Substitutions in an antibody Fv against a DNA-binding protein

The target is a DNA-binding protein, or possibly one domain of it: MTSTEENIIERYGALLTLPQVAELLHRSPEGLRVTLTRDNDVSRKLLPARIKIGRRVLFKTAAVARLFAE

The starting Fv, numbered sequentially along each chain, is: VH: QVHLVQSGAEVKEPGSSVTVSCKASGGTYKNLTISWVRQAPGQGLEWMGGILAFFNLPTSAQRFQGRVTFTADESTTTVYMDLSSLRSDDTAVYYCARLELIFSSFSPGSAYRTIWSWGQGTLVTVSS VL: EIVMTQSPATLSLSSGERATLSCRASRSVRSRLAWYQQKPGQAPRLLIYDATTRATGFSARFAGSGSGTEFTLTISSLQSEDSAIYYCQQSFEPNAYTFGQGTKVEIK

Structure prediction before any mutation:
């Protein structure tokens, strides 16, 4: 049985888009975008994983996967 | 092997509130994602919403917004559904169900959650 | 919201016959479709997920097919223990899961 963390790392590249993170969190992309503008449990866990590459905002796959670690 | 055990049956007056608990065992709080589904007598299944417990991230179906609240308690690995302003047509069996993250074989770079395993159900009767 | 419509409402067949249950979505849910079996007095039980993948504990007699808006559950040789109500459910919208109204399968 492969853990959720291992599955995320295996199935995605090094970086996640906001829509991909939204799917992992059972959210629409719009819903997640709004959530991330506020100080809450979700934003406190996810913003450390966020990076900018040029104008693109992405999330480090390994950091997001770690949130599902056992 | 996540087992869900729900609180016992309730009889309620119209206009009151009910809280149904759903205790999870055999899994971890970090991966605890619970949906709630109800079934009125002789009727089909109706999704009410749910919660990603670790993220404290609830979702309510539109028809229940303003009436239903989902919360979680990490220390007991328990999720709660609170339904307020009860009416006689809220009489139903209320199920909690664990969601599983599915990595679709048709879209390997895509994931979603579906209802995987169910609690035993809790009958809530609202007297008319 | 995505409306799930099942047909027929009731399917009454003899043991050993093939049952075919239909589920239609009001718009595409891709493969994000599950089937549940519910016997009287019991909680529903996951039967098929991701449109075609059978859950552990169900015989190969059960097969799911379809994608997009049209889905089928087939039971190739009905057994007495298959008497139940079967529900389809879409997981395409994470904030708005919906179920079909169910198909009751009866064994004579």
């Amino acid at each position: 049985m492969t853990s959720t963390e291992e599955n995320i790392i295996e199935r995605y590249g090094a970086l996640l888009t906001l829509p991909q993170v939204a799917e992992l969190l059972h959210r629409s992309p719009e819903g997640l975008r709004v959530t991330l503008t506020r100080d809450n449990d979700v934003s406190r866990k996810l913003l450390p994983a966020r990076i900018k590459i040029g104008r693109r905002v992405l999330f480090k796959t390994a950091a997001v996967a770690r949130l599902f670690a056992e | 092997q996540v087992h869900l055990v729900q609180s016992g049956a309730e009889v309620k007056e119209p206009g009151s509130s009910v809280t149904v608990s759903c205790k999870a065992s055999g899994g971890t709080y970090k991966n605890l994602t619970i949906s709630w589904v109800r079934q009125a007598p002789g009727q089909g299944l109706e999704w009410m919403g749910g919660i990603l417990a670790f993220f404290n991230l609830p979702t309510s179906a539109q028809r229940f917004q303003g009436r239903v609240t989902f919360t979680a308690d990490e220390s007991t690995t328990t999720v709660y559904m609170d339904l307020s302003s009860l009416r006689s047509d809220d009489t139903a069996v209320y199920y909690c169900a664990r969601l599983e993250l599915i990595f679709s074989s048709f879209s390997p770079g895509s994931a979603y959650r579906t209802i995987w395993s169910w609690g035993q159900g809790t009958l809530v009767t609202v007297s008319s | 919201e995505i409306v799930m419509t099942q047909s027929p409402a009731t399917l009454s067949l003899s043991s050993g016959e093939r049952a075919t249950l239909s589920c239609r979505a009001s718009r595409s849910v891709r493969s994000r479709l599950a089937w549940y079996q519910q016997k009287p007095g019991q909680a529903p039980r996951l039967l098929i997920y991701d449109a075609t993948t059978r859950a552990t504990g169900f015989s190969a007699r059960f097969a799911g097919s379809g994608s997009g808006t049209e889905f089928t559950l087939t039971i190739s040789s009905l057994q007495s223990e298959d008497s139940a109500i079967y529900y389809c459910q879409q997981s395409f919208e994470p904030n708005a899961y919906t179920f079909g109204q169910g198909t009751k399968v009866e064994i004579k």

All structures and binding effects described here are predicted by computation, and none is measured.

1. The first trial makes VH F103Y in the starting design, the initial parent. This CDR-H3 phenylalanine rests against target N7, I8, R11 and Y12. The substitution is predicted to be deleterious. The variant cannot be placed reliably on the target, but the added hydroxyl may be hard to accommodate at this site.

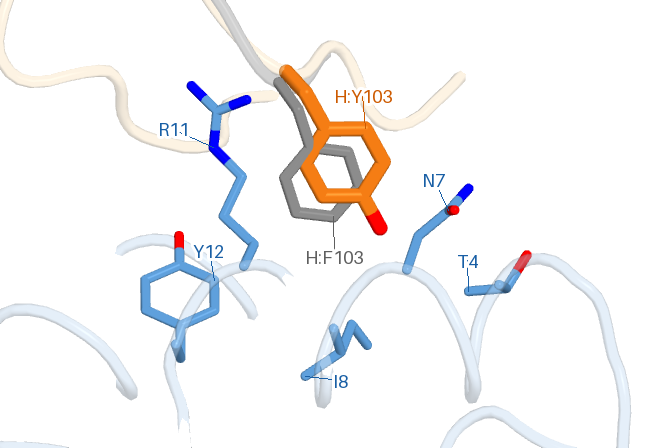
VH F103Y near target N7, I8, R11 and Y12, with the old side chain gray, the new one orange and target residues blue. These views use one predicted model apiece and draw its polar contacts as dashes; the text counts only contacts that most of the models share.

2. VH P108W and S110H change CDR-H3, where the proline grazes target R11 and the serine hydrogen-bonds to target E23. The pair is predicted to be neutral, and the parent stays. The tryptophan lies against R11, and the histidine both bonds to and touches E23. Contacts gained may be offset by those lost, including those of VH L52 and L99 with target H26.

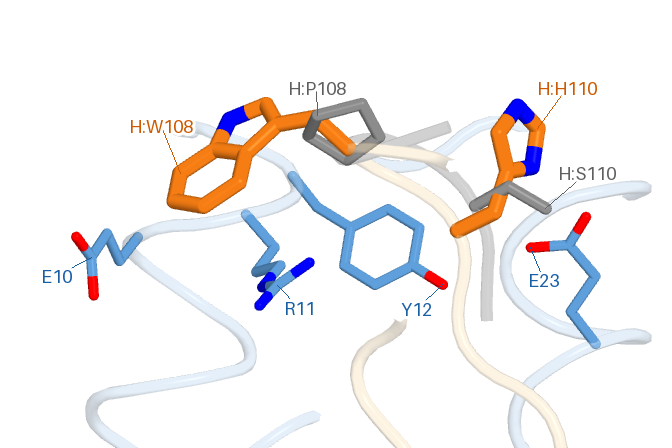
VH P108W and S110H with target E10, R11, Y12 and E23.

3. VH N31E replaces a CDR-H1 asparagine that hydrogen-bonds to the backbone of target F68. The predicted effect is deleterious, and the binding geometry is uncertain. Glutamate cannot donate a hydrogen bond as the amide can, and its charge may be unwelcome near target E70.

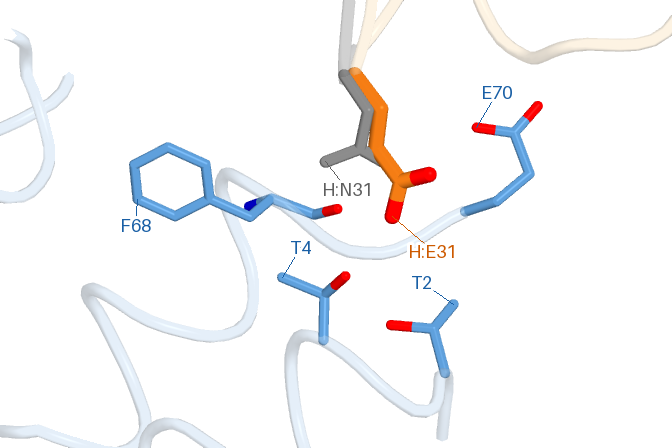
VH N31E with target T2, T4, F68 and E70.

4. VH R113D is combined with VL P94G. The CDR-H3 arginine hydrogen-bonds to the backbone of target L24 and touches H26; the CDR-L3 proline touches target H26 and R27 and bonds to H26 through its own backbone. Together the substitutions are predicted to be deleterious. No dependable complex emerges, and either could be responsible, since both remove side-chain bulk around H26.

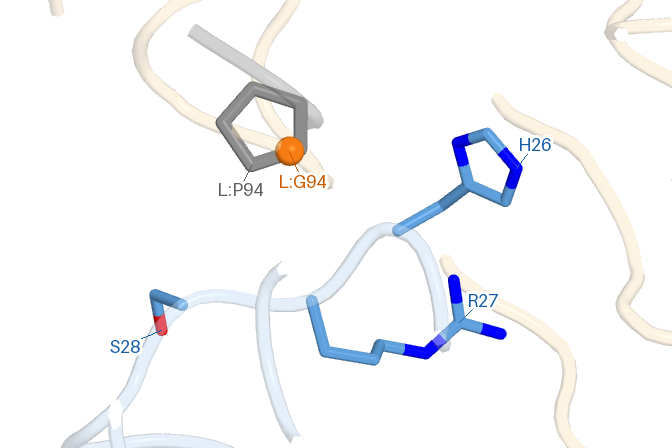
VL P94G with target H26, R27 and S28.

5. VH P58E alters a CDR-H2 residue whose backbone hydrogen-bonds to target R27. It is predicted to be neutral and is not kept. Glutamate makes the same backbone bond without forming a salt bridge, which probably explains why the new side chain matters so little.

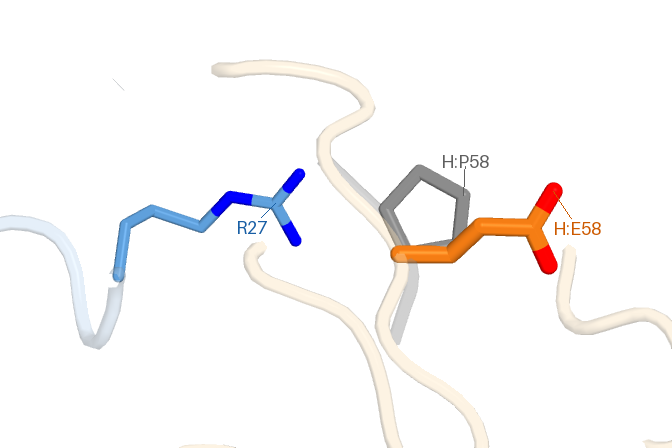
VH P58E with target R27.

6. This trial pairs VH F55M with VH S104T. The CDR-H2 phenylalanine contacts target L25, K45, L67 and F68, while the CDR-H3 serine only brushes target R11. The prediction is neutral, leaving the parent unchanged. Methionine trades F68 for target V42, VH F54 takes up contact with L67 and F68, and threonine remains peripheral. A flexible nonpolar chain seems able to stand in for the ring, despite some lost contacts elsewhere.

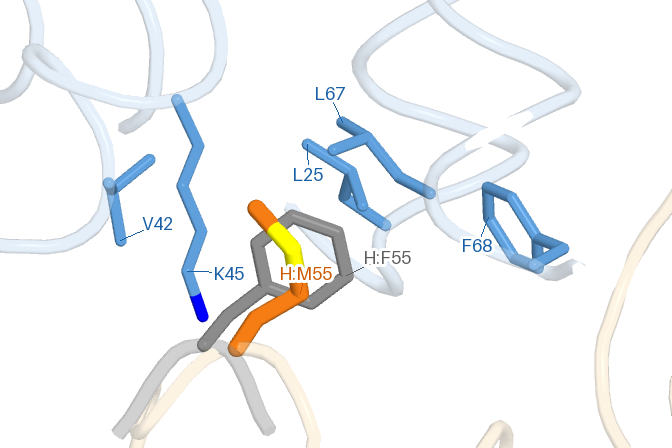
VH F55M with target L25, V42, K45, L67 and F68.

7. VH R113V and VL Y97H, the latter in CDR-L3, replace residues that both lie against target H26; the arginine also bonds to the target L24 backbone. The combination is predicted to be deleterious. Its contacts are unresolved. Valine has no side-chain group to make the arginine's bond, though the histidine may share the blame.

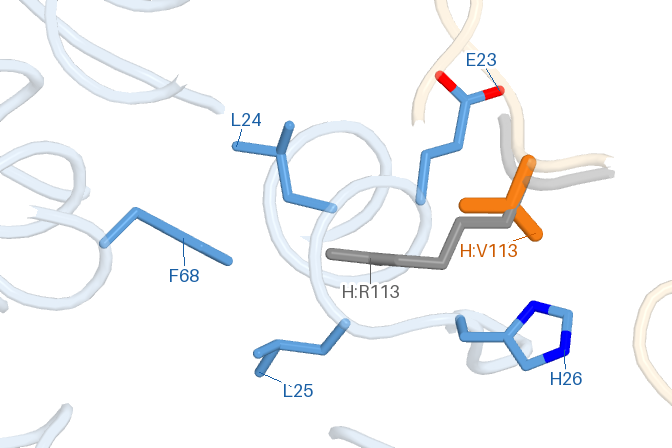
VH R113V, overlaid on the parent's pose, with target E23, L24, L25, H26 and F68.

8. VH L52Y and P108E replace a CDR-H2 leucine touching target L25 and H26 and the proline at the edge of target R11. These are predicted to be neutral as a pair, and neither is retained. Tyrosine keeps L25 and exchanges H26 for target F68, while glutamate finds no lasting partner. The VH A111 backbone bond moves from target E23 to Y12, so the interface appears to rearrange without net gain.

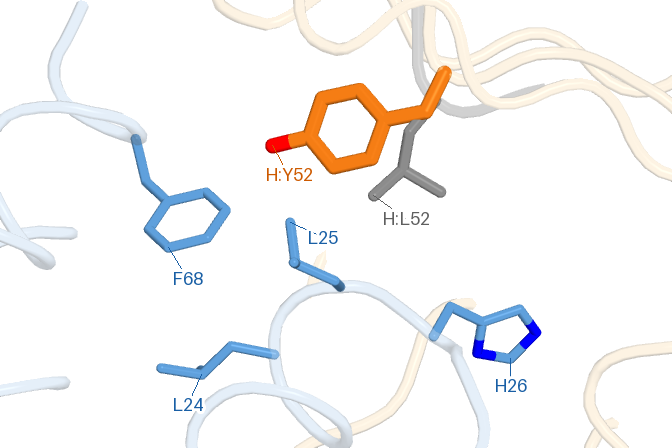
VH L52Y with target L24, L25, H26 and F68.

9. VH F103H changes the ring that meets target N7, I8, R11 and Y12. Histidine is predicted to be deleterious, with no trustworthy placement of the Fv. As both a larger and a smaller polar ring fare worse, the site seems to prefer the wholly nonpolar phenyl group.

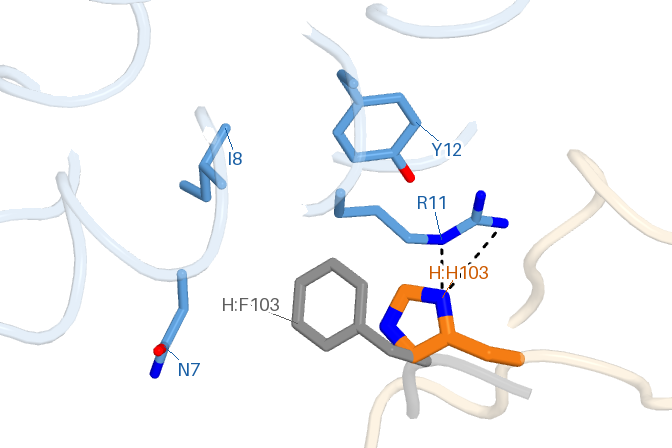
VH F103H with target N7, I8, R11 and Y12.

10. VH A111D replaces a CDR-H3 alanine whose backbone hydrogen-bonds to target E23. A deleterious effect is predicted. The new contacts cannot be assigned, but a carboxylate so close to E23 would plausibly repel it.

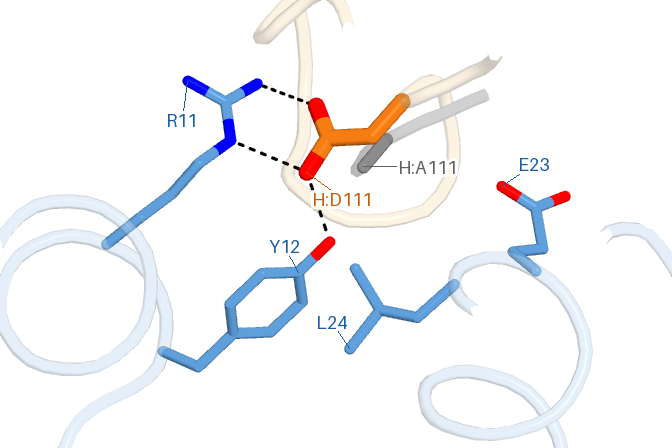
VH A111D with target R11, Y12, E23 and L24.

11. VH K30R changes a CDR-H1 lysine in only glancing contact with target R66, L67 and A69. The substitution is predicted to be beneficial, and this variant becomes the parent. Arginine hydrogen-bonds to the backbone of R66 and L67. The charge is unchanged, so the gain likely comes from the reach and multiple donors of the guanidinium group, which suit exposed carbonyls at the end of a helix.

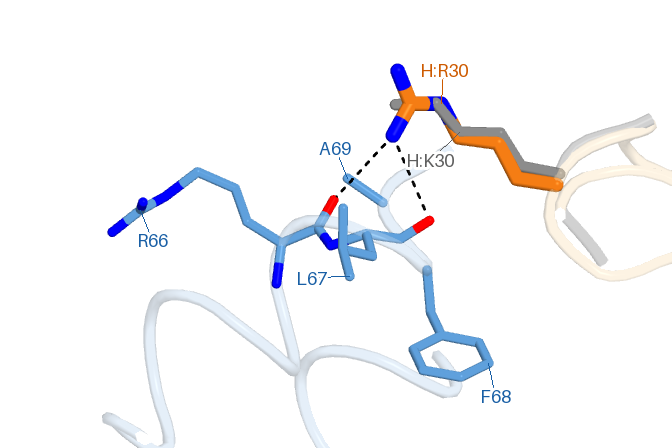
VH K30R with target R66, L67, F68 and A69.

12. VH L57K accompanies VL R32K. The CDR-H2 leucine contacts target R27 and V42, and the CDR-L1 arginine forms a salt bridge with target E23. The pair is predicted to be strongly deleterious, and the model settles on no clear arrangement. A positive charge beside R27 and nonpolar V42 may be costly, or the shorter VL side chain may bridge poorly; the trial does not separate these possibilities.

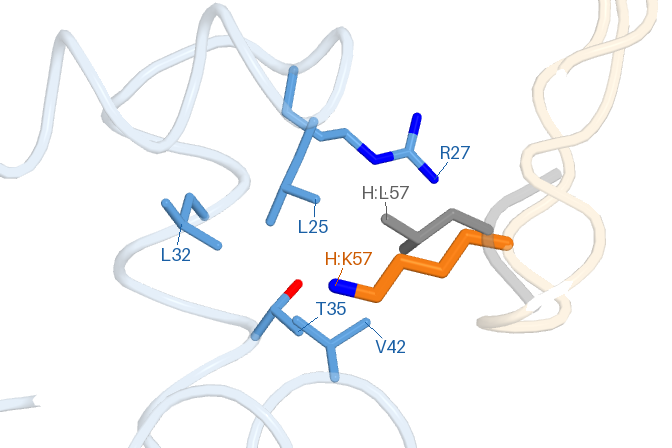
VH L57K, overlaid on the parent's pose, with target L25, R27, L32, T35 and V42.

13. VH A111Y puts a ring on the residue whose backbone bonds to target E23. The predicted result is strongly deleterious, without a reliable structure to explain it. Since aspartate also fares worse here, a shared cause may be lack of room where the loop's main chain approaches the target.

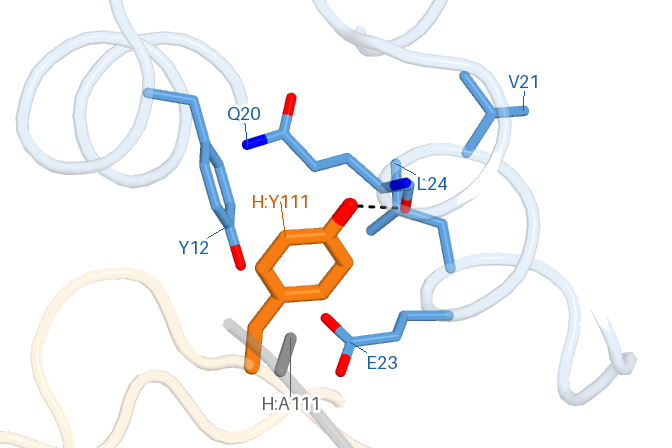
VH A111Y with target Y12, Q20, V21, E23 and L24.

14. VH R30G and L99I replace the arginine bonded to the backbone of target R66 and L67 and a CDR-H3 leucine touching target H26. Jointly they are predicted to be strongly deleterious, and the complex is poorly defined. Glycine cannot supply the arginine's side-chain bonds, a likely cost, although the altered branching of isoleucine may contribute.

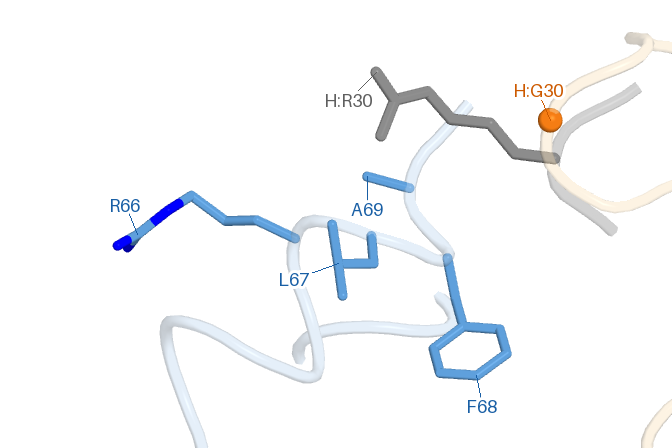
VH R30G with target R66, L67, F68 and A69.

15. VH F55T and R113Y replace the phenylalanine against target L25, K45, L67 and F68 and the arginine that engages target L24 and H26. The pair is predicted to be strongly beneficial, and both pass into the new parent. Tyrosine preserves the L24 backbone bond and the H26 contact and adds packing against L24. Threonine touches only target V42. VH F54 shifts from target K45 to F68, and VH R30 meets target E70, while the bonds from VH R30 to target R66 and from VH N31 to F68 disappear. A ring that both packs and donates a hydrogen bond is a plausible source of the gain, but neither substitution is tested alone.

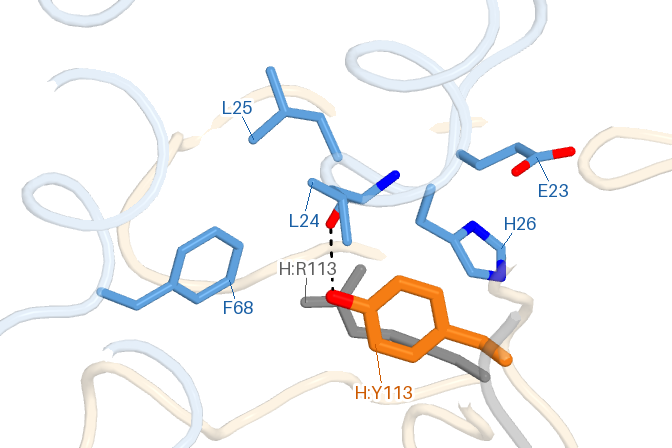
VH R113Y with target E23, L24, L25, H26 and F68.

16. VH T28N alters a CDR-H1 threonine that, in this parent, touches and hydrogen-bonds to target E70. The change is predicted to be neutral and is not carried forward. Asparagine reproduces both interactions, and VH R30 adds a contact with target A69. Either small polar side chain apparently serves.

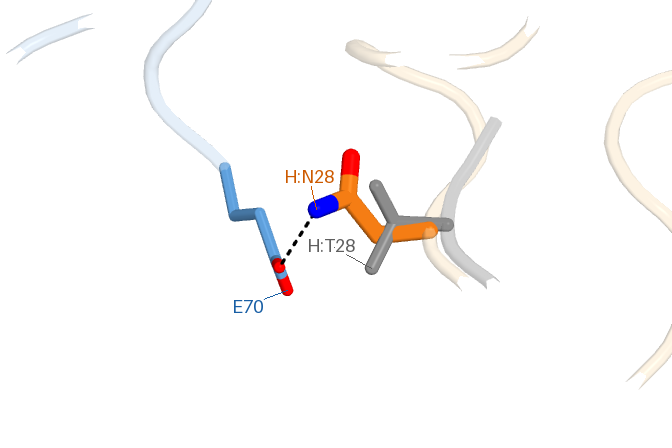
VH T28N with target E70.

17. VH Y113V replaces the tyrosine that lies against target L24 and H26 and bonds to the L24 backbone. Valine is predicted to be strongly deleterious. No secure pose is found, but the side chain is probably too short and cannot donate the bond. This single substitution supports the importance of the position, which trials 4 and 7 could only suggest.

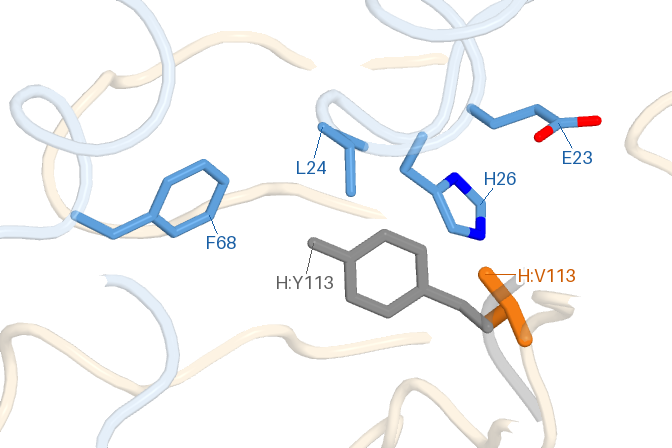
VH Y113V, overlaid on the parent's pose, with target E23, L24, H26 and F68.

The best design is that of trial 15, carrying VH K30R, F55T and R113Y. It is predicted to be far better than the start, with moderate confidence in the modelled interface. Its sequence is: VH: QVHLVQSGAEVKEPGSSVTVSCKASGGTYRNLTISWVRQAPGQGLEWMGGILAFTNLPTSAQRFQGRVTFTADESTTTVYMDLSSLRSDDTAVYYCARLELIFSSFSPGSAYYTIWSWGQGTLVTVSS VL: EIVMTQSPATLSLSSGERATLSCRASRSVRSRLAWYQQKPGQAPRLLIYDATTRATGFSARFAGSGSGTEFTLTISSLQSEDSAIYYCQQSFEPNAYTFGQGTKVEIK

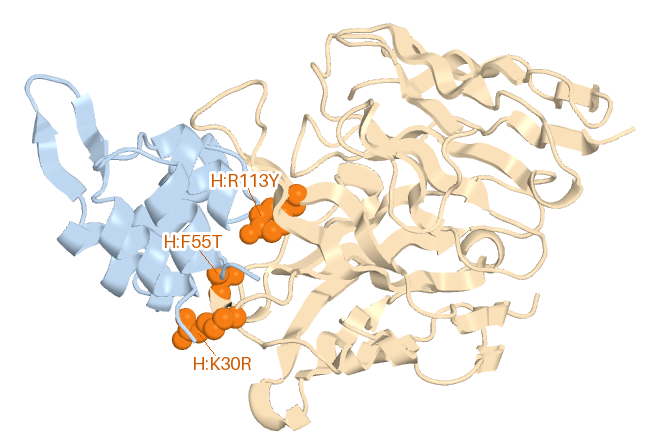
The final complex, with the target pale blue, the Fv pale orange and the side chains of VH R30, T55 and Y113 as orange spheres.

The predictions favor a binder that surrounds target E23 to R27, where a helix runs into a loop. VH 113 needs a long side chain able to hydrogen-bond to the target L24 backbone, and tyrosine, paired with VH T55, does best. VH L99, VL P94 and VL Y97 gather around target H26, while VL R32 and the backbone of a small VH A111 hold target E23. Elsewhere, the predictions favor phenylalanine at VH 103 against target N7, I8, R11 and Y12, and arginine at VH 30 to reach the backbone near target L67. Nonpolar VH L52, F54 and L57 cover target L25, V42, L67 and F68.

VH 28, 52, 55, 58, 104, 108 and 110 tolerate the substitutions tried, most of them in pairs. The predictions disfavor polar rings at VH 103, glutamate at VH 31, acidic or bulky residues at VH 111, and short side chains at VH 113. VH L57 and L99 and VL R32, P94 and Y97 are prudent to keep, although the evidence for each comes only from paired substitutions.